The target is starvation-inducible DNA-binding protein from Bacillaceae.

Target sequence: MSTEQRAKDVAELELQVNRQLSNLHVLYIKLHHYHWYVKGPHFFSLHEKFEDMYDSTKNHIDEIAEHMLAIKMKPCASMDEFMRNATIKEASGHEAADEMVETISDDLFAIGEESKQLIESLEEHQEFAIADVFHAMLEEYKKDDWMLRAYLNKE

Starting minibinder: GPLDPDDPAVVEARKESLKQVYKAYRKIKYDPGASEETKAEAREKARSEVEQIAERFGPSAGVESLLAYLSQ

Predicted structure:
């Protein structure tokens, strides 16, 4: 592989990692939004679940960004960058409780699908530590999604 | 006989070997049934295997990357 092709591959990896870092920031804010505004008969459980998830998402954000710095990649660090790079959308502000849960479940699925490909690319480039950070995050989000889908009475 | 560490076939073999060591360790690291002692043993085994890969195929950035990961 030529030096030029290697540089292009690293730049593409950096872009893909920043996309997920940006997605996690959007998700983090969305979980806060839903934590504050959820209403209905399941308020107490949803209020707590959304908080548990944004606490863990905060830790994932920090781990990804610090591992990026360790391999001399540059994490996005501004709201403008997060919004330009993210593939998931902000809350509409009009979601009912079940729509909040469904939206988070869809977001976890999208992040999961994008991250599986990214993990393979990171491993191929022998960046094992940051690949493991993504793997650990996805295992946790699979458990969260199972719970969210159980709430929605889905398989 | 000694392998040329810069031979493309050696580079690829070393890379694939490192990936397999990493995946084997990761499977145990995240096994909910594995004790902390089992995980520690798997980490030491992985470190030894990376050292064997470096002995056979030569040093590389990938070897150093995986050793650093296993040290954390």
């Amino acid at each position: 592989m030529s030096t030029e092709q290697r540089a292009k591959d690293v730049a593409e990896l950096e872009l893909q990692v920043n996309r997920q870092l940006s997605n996690l920031h959007v998700l983090y804010i969305k979980l806060h939004h839903y934590h504050w505004y959820v209403k209905g008969p399941h308020f107490f459980s949803l209020h707590e679940k959304f908080e548990d998830m944004y606490d863990s998402t905060k830790n994932h954000i920090d781990e990804i960004a610090e591992h990026m710095l360790a391999i001399k990649m540059k994490p996005c660090a501004s709201m403008d960058e997060f919004m330009r790079n993210a593939t998931i959308k902000e809350a509409s502000g009009h979601e009912a409780a079940d729509e909040m849960v469904e939206t988070i479940s869809d977001d976890l699925f999208a992040i999961g699908e994008e991250s599986k490909q990214l993990i393979e690319s990171l491993e191929e480039h022998q960046e094992f530590a940051i690949a493991d950070v993504f793997h650990a995050m996805l295992e946790e989000y699979k458990k969260d999604d199972w719970m969210l889908r159980a709430y929605l009475n889905k398989e | 006989g000694p392998l040329d560490p810069d031979d493309p076939a050696v580079v690829e073999a070393r890379k694939e070997s490192l990936k397999q060591v990493y995946k084997a360790y990761r499977k145990i690291k995240y096994d909910p049934g594995a004790s902390e002692e089992t995980k520690a043993e798997a980490r030491e085994k992985a470190r030894s295997e990376v050292e064997q890969i470096a002995e056979r195929f030569g040093p590389s950035a990938g070897v150093e990357s995986l050793l650093a990961y296993l040290s954390q």

Every structure and binding outcome here is a computer prediction, and none has been measured in an experiment.

## Round 1: K19I

The substitution K19I, in the binder's first helix, raises predicted affinity. Lys19 forms a salt bridge with the target's Glu124, whereas isoleucine rests against target residues Glu123 and Phe128. The binder's Leu18 now reaches Phe128 too, and its Tyr22 and Tyr30 each add a contact. Covering an aromatic ring with nonpolar side chains seems to be worth more here than the charge pair. This design becomes the baseline.

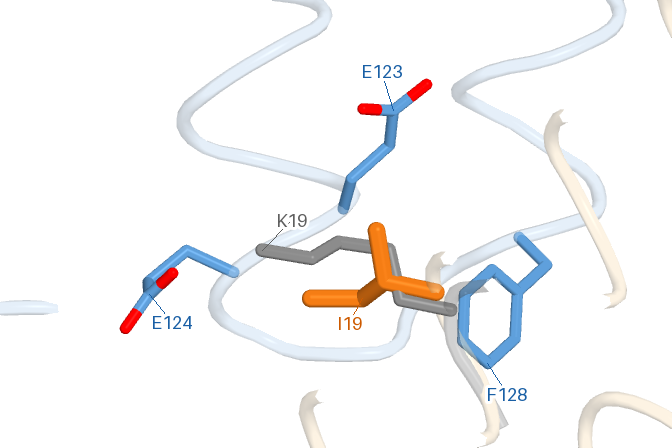
K19I, with the old side chain in gray, the new one in orange and the target's Glu123, Glu124 and Phe128 in blue. Throughout, dashed lines are the polar contacts of just the one model drawn; the text counts only contacts that most of the models share.

## Round 2: Y69K

With Y69K, in the binder's third helix, predicted affinity is lower. Both side chains lie against the target's Ala129 and Asp132, but the tyrosine's hydrogen bond to Asp132 becomes a salt bridge. A flexible lysine may cover this surface less well than a broad, rigid ring. Tyr69 stays.

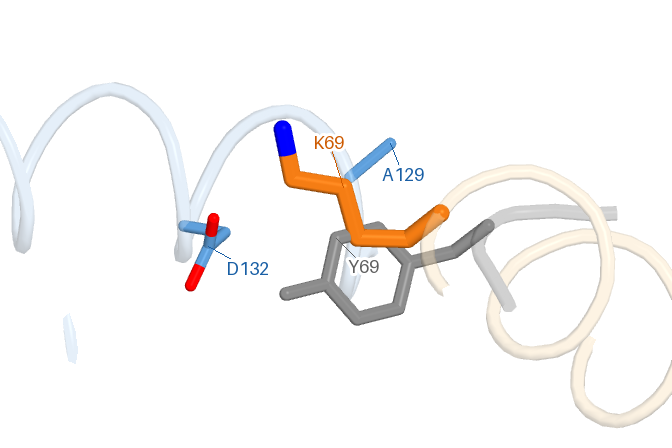
Y69K beside the target's Ala129 and Asp132.

## Round 3: K15N

Predicted affinity falls with K15N, in the first helix. The binder's Lys15 touches the target's Glu124 and Gln126 and forms a salt bridge with the glutamate. Asparagine, shorter and neutral, keeps only the Gln126 contact. The lost charge pair is a likely cause, and the baseline is unchanged.

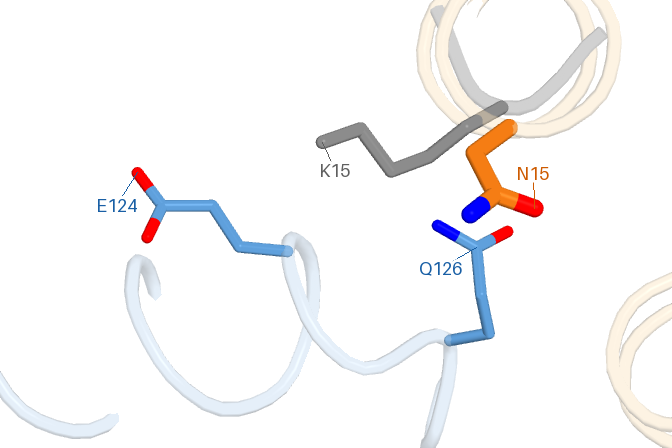
K15N with target residues Glu124 and Gln126.

## Round 4: K15R and R26Y

Together, K15R and R26Y lower predicted affinity. Arg15 is still positive, but it hydrogen-bonds to the backbone of the target's Glu124 instead of pairing with its charge. Further along the helix, Tyr26 keeps Arg26's contact with the target's His135 but loses the salt bridge to Glu123. The binder's Tyr22 also lets go of the target's Asp132 side chain. Either substitution could be responsible, and neither is kept.

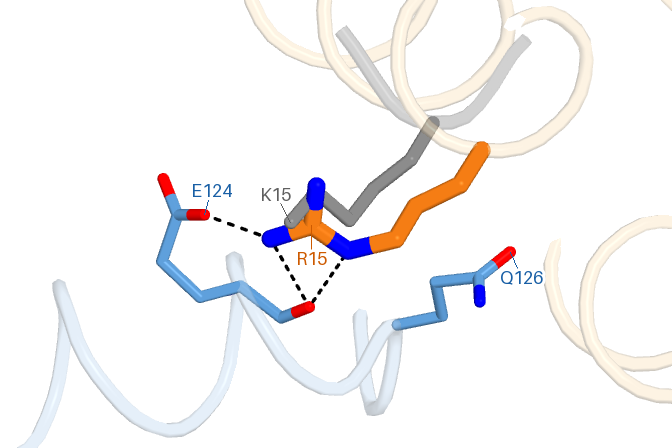
K15R near the target's Glu124 and Gln126.

## Round 5: R26K and K29R

The pair R26K and K29R leaves predicted affinity about the same. Binder position 26 still touches the target's His135 and pairs with Glu123, while position 29 still pairs with the target's Asp132. Tyr22 again loses contacts with that aspartate, with no clear net cost. Either positive side chain seems to serve, at least in this combination. The baseline stands.

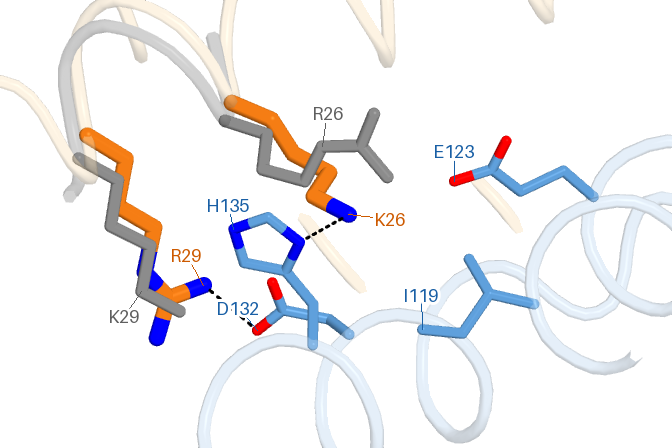
R26K and K29R among the target's Ile119, Glu123, Asp132 and His135.

## Round 6: K23R

K23R, in the first helix, gives much higher predicted affinity. The binder's Lys23 already has a salt bridge to the target's Glu123, and arginine preserves it while also nestling against that residue. Its flat guanidinium group may fit the glutamate better, though so modest a change in contacts does not fully explain so large a gain. Arg23 joins the baseline.

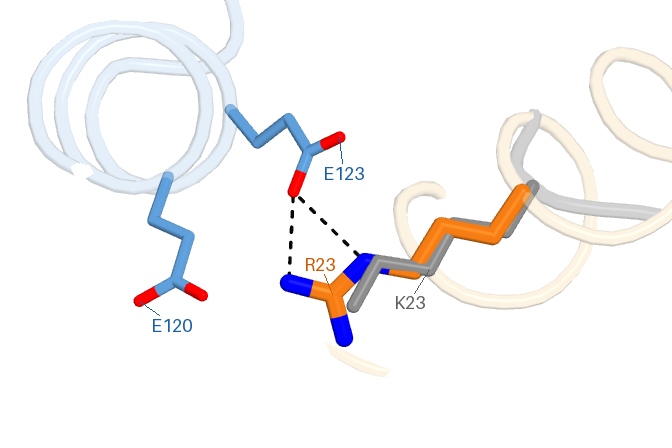
K23R next to the target's Glu120 and Glu123.

## Round 7: K15E

Reversing a charge with K15E reduces predicted affinity. The binder's Glu15 touches the target's Gln126 and makes a backbone hydrogen bond with it, but the salt bridge to Glu124 is gone. The binder's Arg23 also sits less closely against the target's Glu123. As with asparagine, the missing charge pair probably matters, and Lys15 is retained.

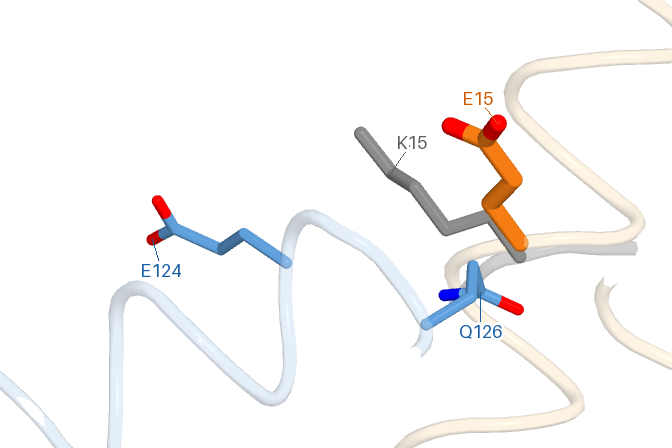
K15E alongside the target's Glu124 and Gln126.

## Round 8: L18G

Predicted affinity drops sharply with L18G. The binder's Leu18 lies against the target's Phe128, and glycine, having no side chain, hardly reaches it. The substitution probably leaves a gap in the nonpolar cover around the ring, and glycine may also destabilize the first helix. The baseline keeps its leucine.

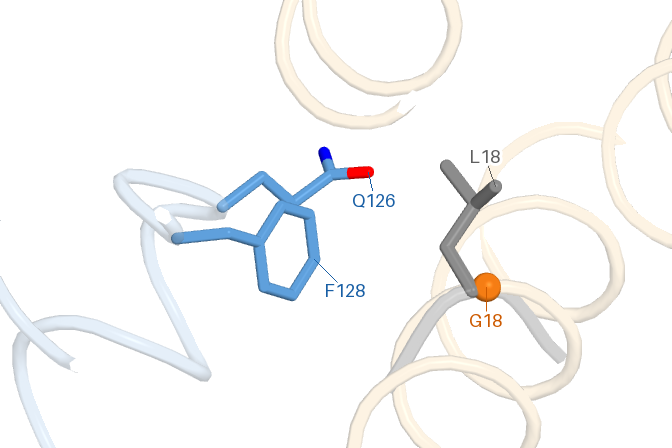
L18G with the target's Gln126 and Phe128.

## Round 9: Y22F and S65N

Combining Y22F and S65N makes predicted affinity higher. Without a hydroxyl, the binder's Phe22 gives up Tyr22's hydrogen bonds to the target's Asp132, but it stays against Glu123, Phe128 and Asp132 and adds Ala131. In the third helix, Asn65 hydrogen-bonds to the backbone of the target's Gln126, just as serine does. A fully nonpolar ring may suit position 22, but the two effects cannot be separated. Both substitutions enter the baseline.

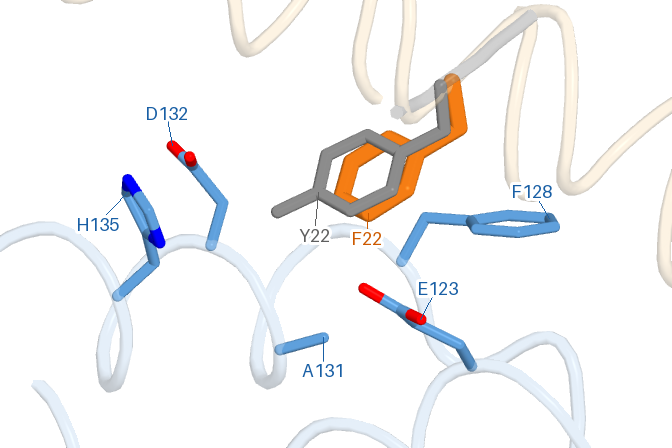
Y22F surrounded by the target's Glu123, Phe128, Ala131, Asp132 and His135.

## Round 10: I19A and F22L

With I19A and F22L, predicted affinity is far lower. In the baseline, both binder residues contact the target's Glu123 and Phe128, with Ile19 extending to Glu124 and Phe22 to Ala131 and Asp132. The variant has no reliably predicted binding arrangement, so its contacts cannot be read. Shrinking both side chains plausibly removes too much nonpolar surface, and the pair is discarded.

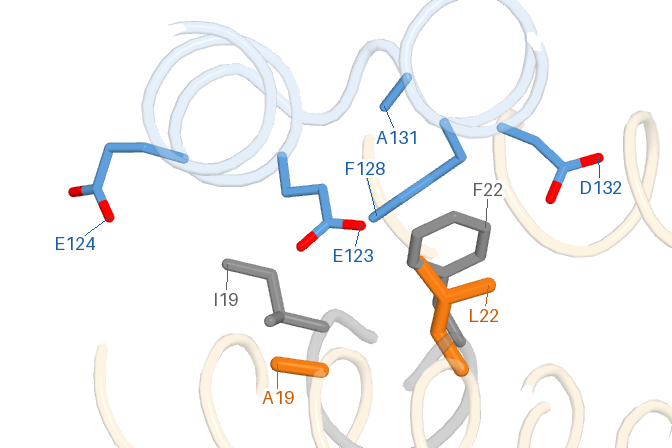
I19A and F22L with the target's Glu123, Glu124, Phe128, Ala131 and Asp132.

## Round 11: L66M

L66M, in the binder's third helix, makes little difference to predicted affinity. Leucine and methionine both lean on the target's Phe128, and their similar size and nonpolar character probably let them do the same job. Leu66 remains in the baseline.

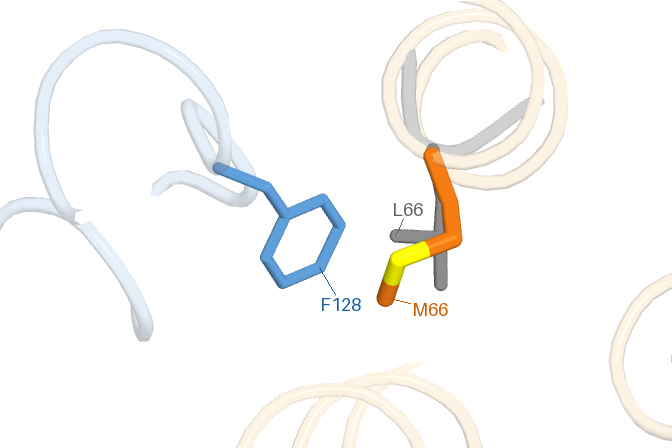
L66M beside the target's Phe128.

## Round 12: G62M

After G62M, also in the third helix, predicted affinity is much lower. The binder's Gly62 only grazes the target's Gln126 and Phe128, while methionine presses against both and adds a backbone hydrogen bond with Gln126. Binder residues Asn65 and Tyr69 gain contacts too. In the first helix, however, Leu18 comes away from Phe128, and Lys15 no longer lies against the target's Glu124 and Gln126. The added bulk appears to displace more valuable contacts, so glycine stays.

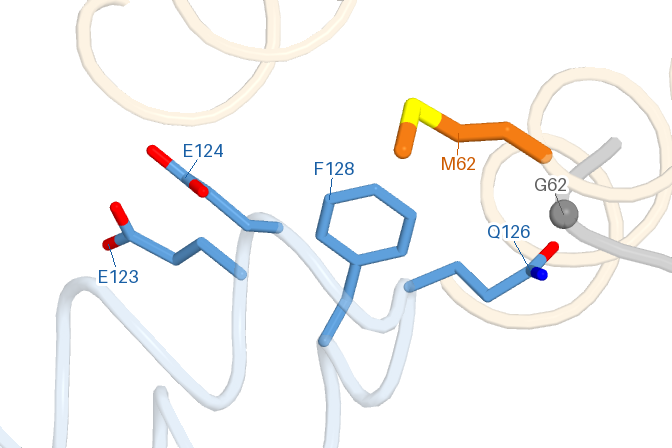
G62M near the target's Glu123, Glu124, Gln126 and Phe128.

## Round 13: N65Q

Lengthening a side chain with N65Q lowers predicted affinity. The binder's Asn65 hydrogen-bonds to the backbone of Gln126, in a target loop, whereas glutamine merely brushes Gln126, Glu127 and Phe128. The extra carbon likely carries the amide out of position for that bond. The baseline holds.

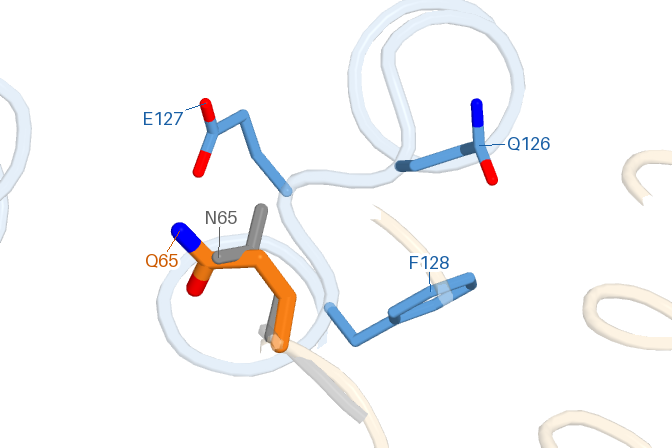
N65Q by the target's Gln126, Glu127 and Phe128.

## Round 14: K15L and R23N

Predicted affinity falls steeply when K15L is paired with R23N. The binder's Leu15 still touches the target's Glu124 and Gln126 but cannot form a salt bridge. Asn23 loses Arg23's close, charged contact with the target's Glu123, and the binder's Arg26 loses its bridge to that glutamate as well. Weaker pairing with this acidic patch is a likely explanation, though each substitution's share is unknown. Neither is carried forward.

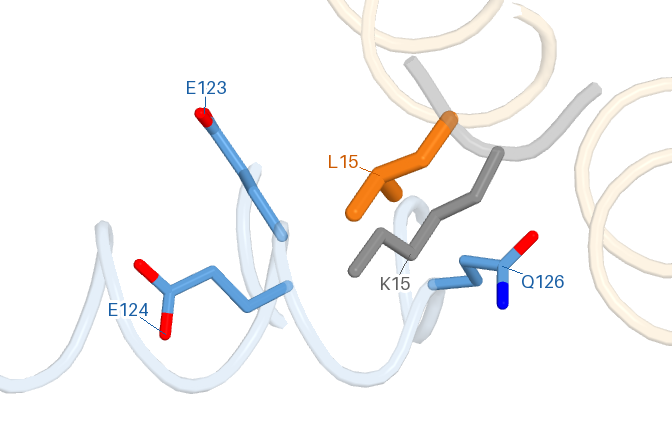
K15L with the target's Glu123, Glu124 and Gln126.

## Round 15: N65Y

N65Y results in far lower predicted affinity. Like glutamine, tyrosine misses the hydrogen bond to the target's Gln126 backbone and makes only glancing contact with that region. The binder's Leu18 also separates from the target's Phe128, which may explain the heavier penalty. Asn65 is retained.

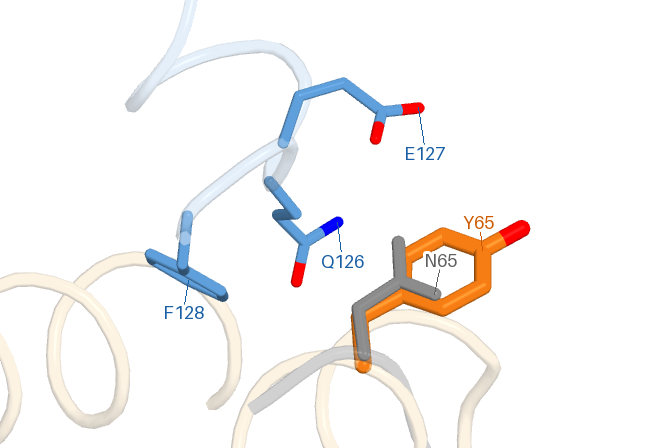
N65Y near the target's Gln126, Glu127 and Phe128.

## Round 16: F22L and Y69T

F22L and Y69T together cut predicted affinity substantially. Of Phe22's target partners, leucine keeps only Phe128. The binder's Thr69 still touches the target's Ala129 and Asp132, but its hydrogen bond goes to the Ala129 backbone instead of the aspartate. The binder's Tyr30 loses Asp132 too, and Arg23 loosens against the target's Glu123. Smaller side chains seem unable to replace the rings, although neither substitution is tested alone. The baseline is unchanged.

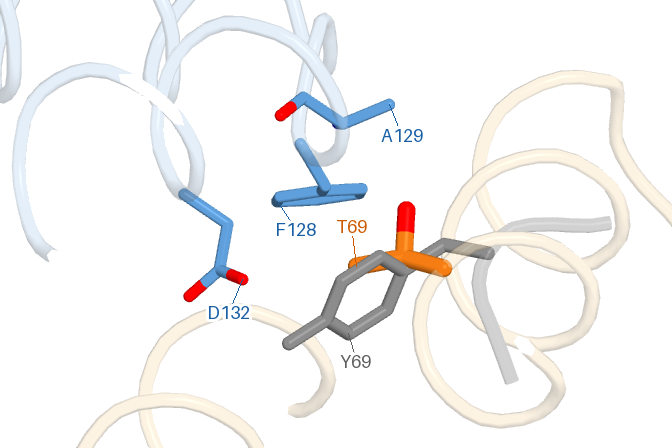
Y69T with the target's Phe128, Ala129 and Asp132.

## What the predictions favor

The best design is the baseline from round 9, carrying K19I, Y22F, K23R and S65N. Its interface is modelled with confidence, and its predicted affinity is far higher than that of the starting design.

Final minibinder: GPLDPDDPAVVEARKESLIQVFRAYRKIKYDPGASEETKAEAREKARSEVEQIAERFGPSAGVENLLAYLSQ

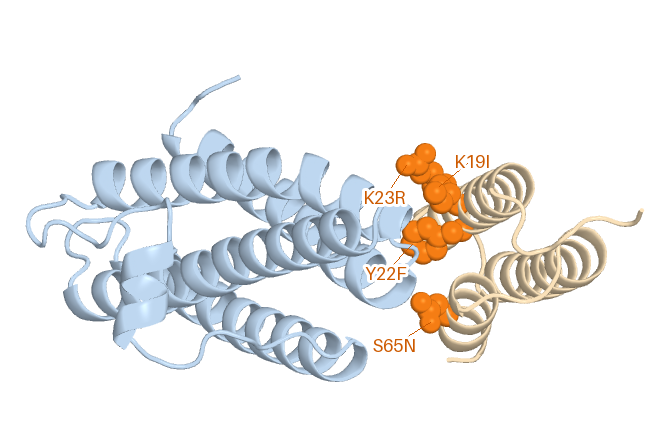
The final complex, with the target in pale blue, the binder in pale orange and the side chains that differ from the start as orange spheres.

The predictions favor a nonpolar cluster around the target's Phe128, built from the binder's Leu18, Ile19, Phe22 and either leucine or methionine at 66. Around it, positive binder residues meet the target's acids: Lys15 pairs with Glu124, Arg23 and Arg26 with Glu123, and Lys29 with Asp132. Arginine is strongly preferred to lysine at 23, while 26 and 29 tolerate exchanging the two.

The binder's Tyr69 and Tyr30 both hydrogen-bond to the target's Asp132, though Tyr30 is never varied. Binder position 65 appears to need a short polar side chain, serine or asparagine, that can bond to the target's Gln126 backbone.

On the binder, the predictions argue against shrinking the nonpolar cluster, replacing Lys15 or Tyr69, and adding bulk at 62 or 65. They also caution against adding salt bridges for their own sake, since lysine at 19 or 69 forms one and still fares worse than isoleucine or tyrosine, respectively.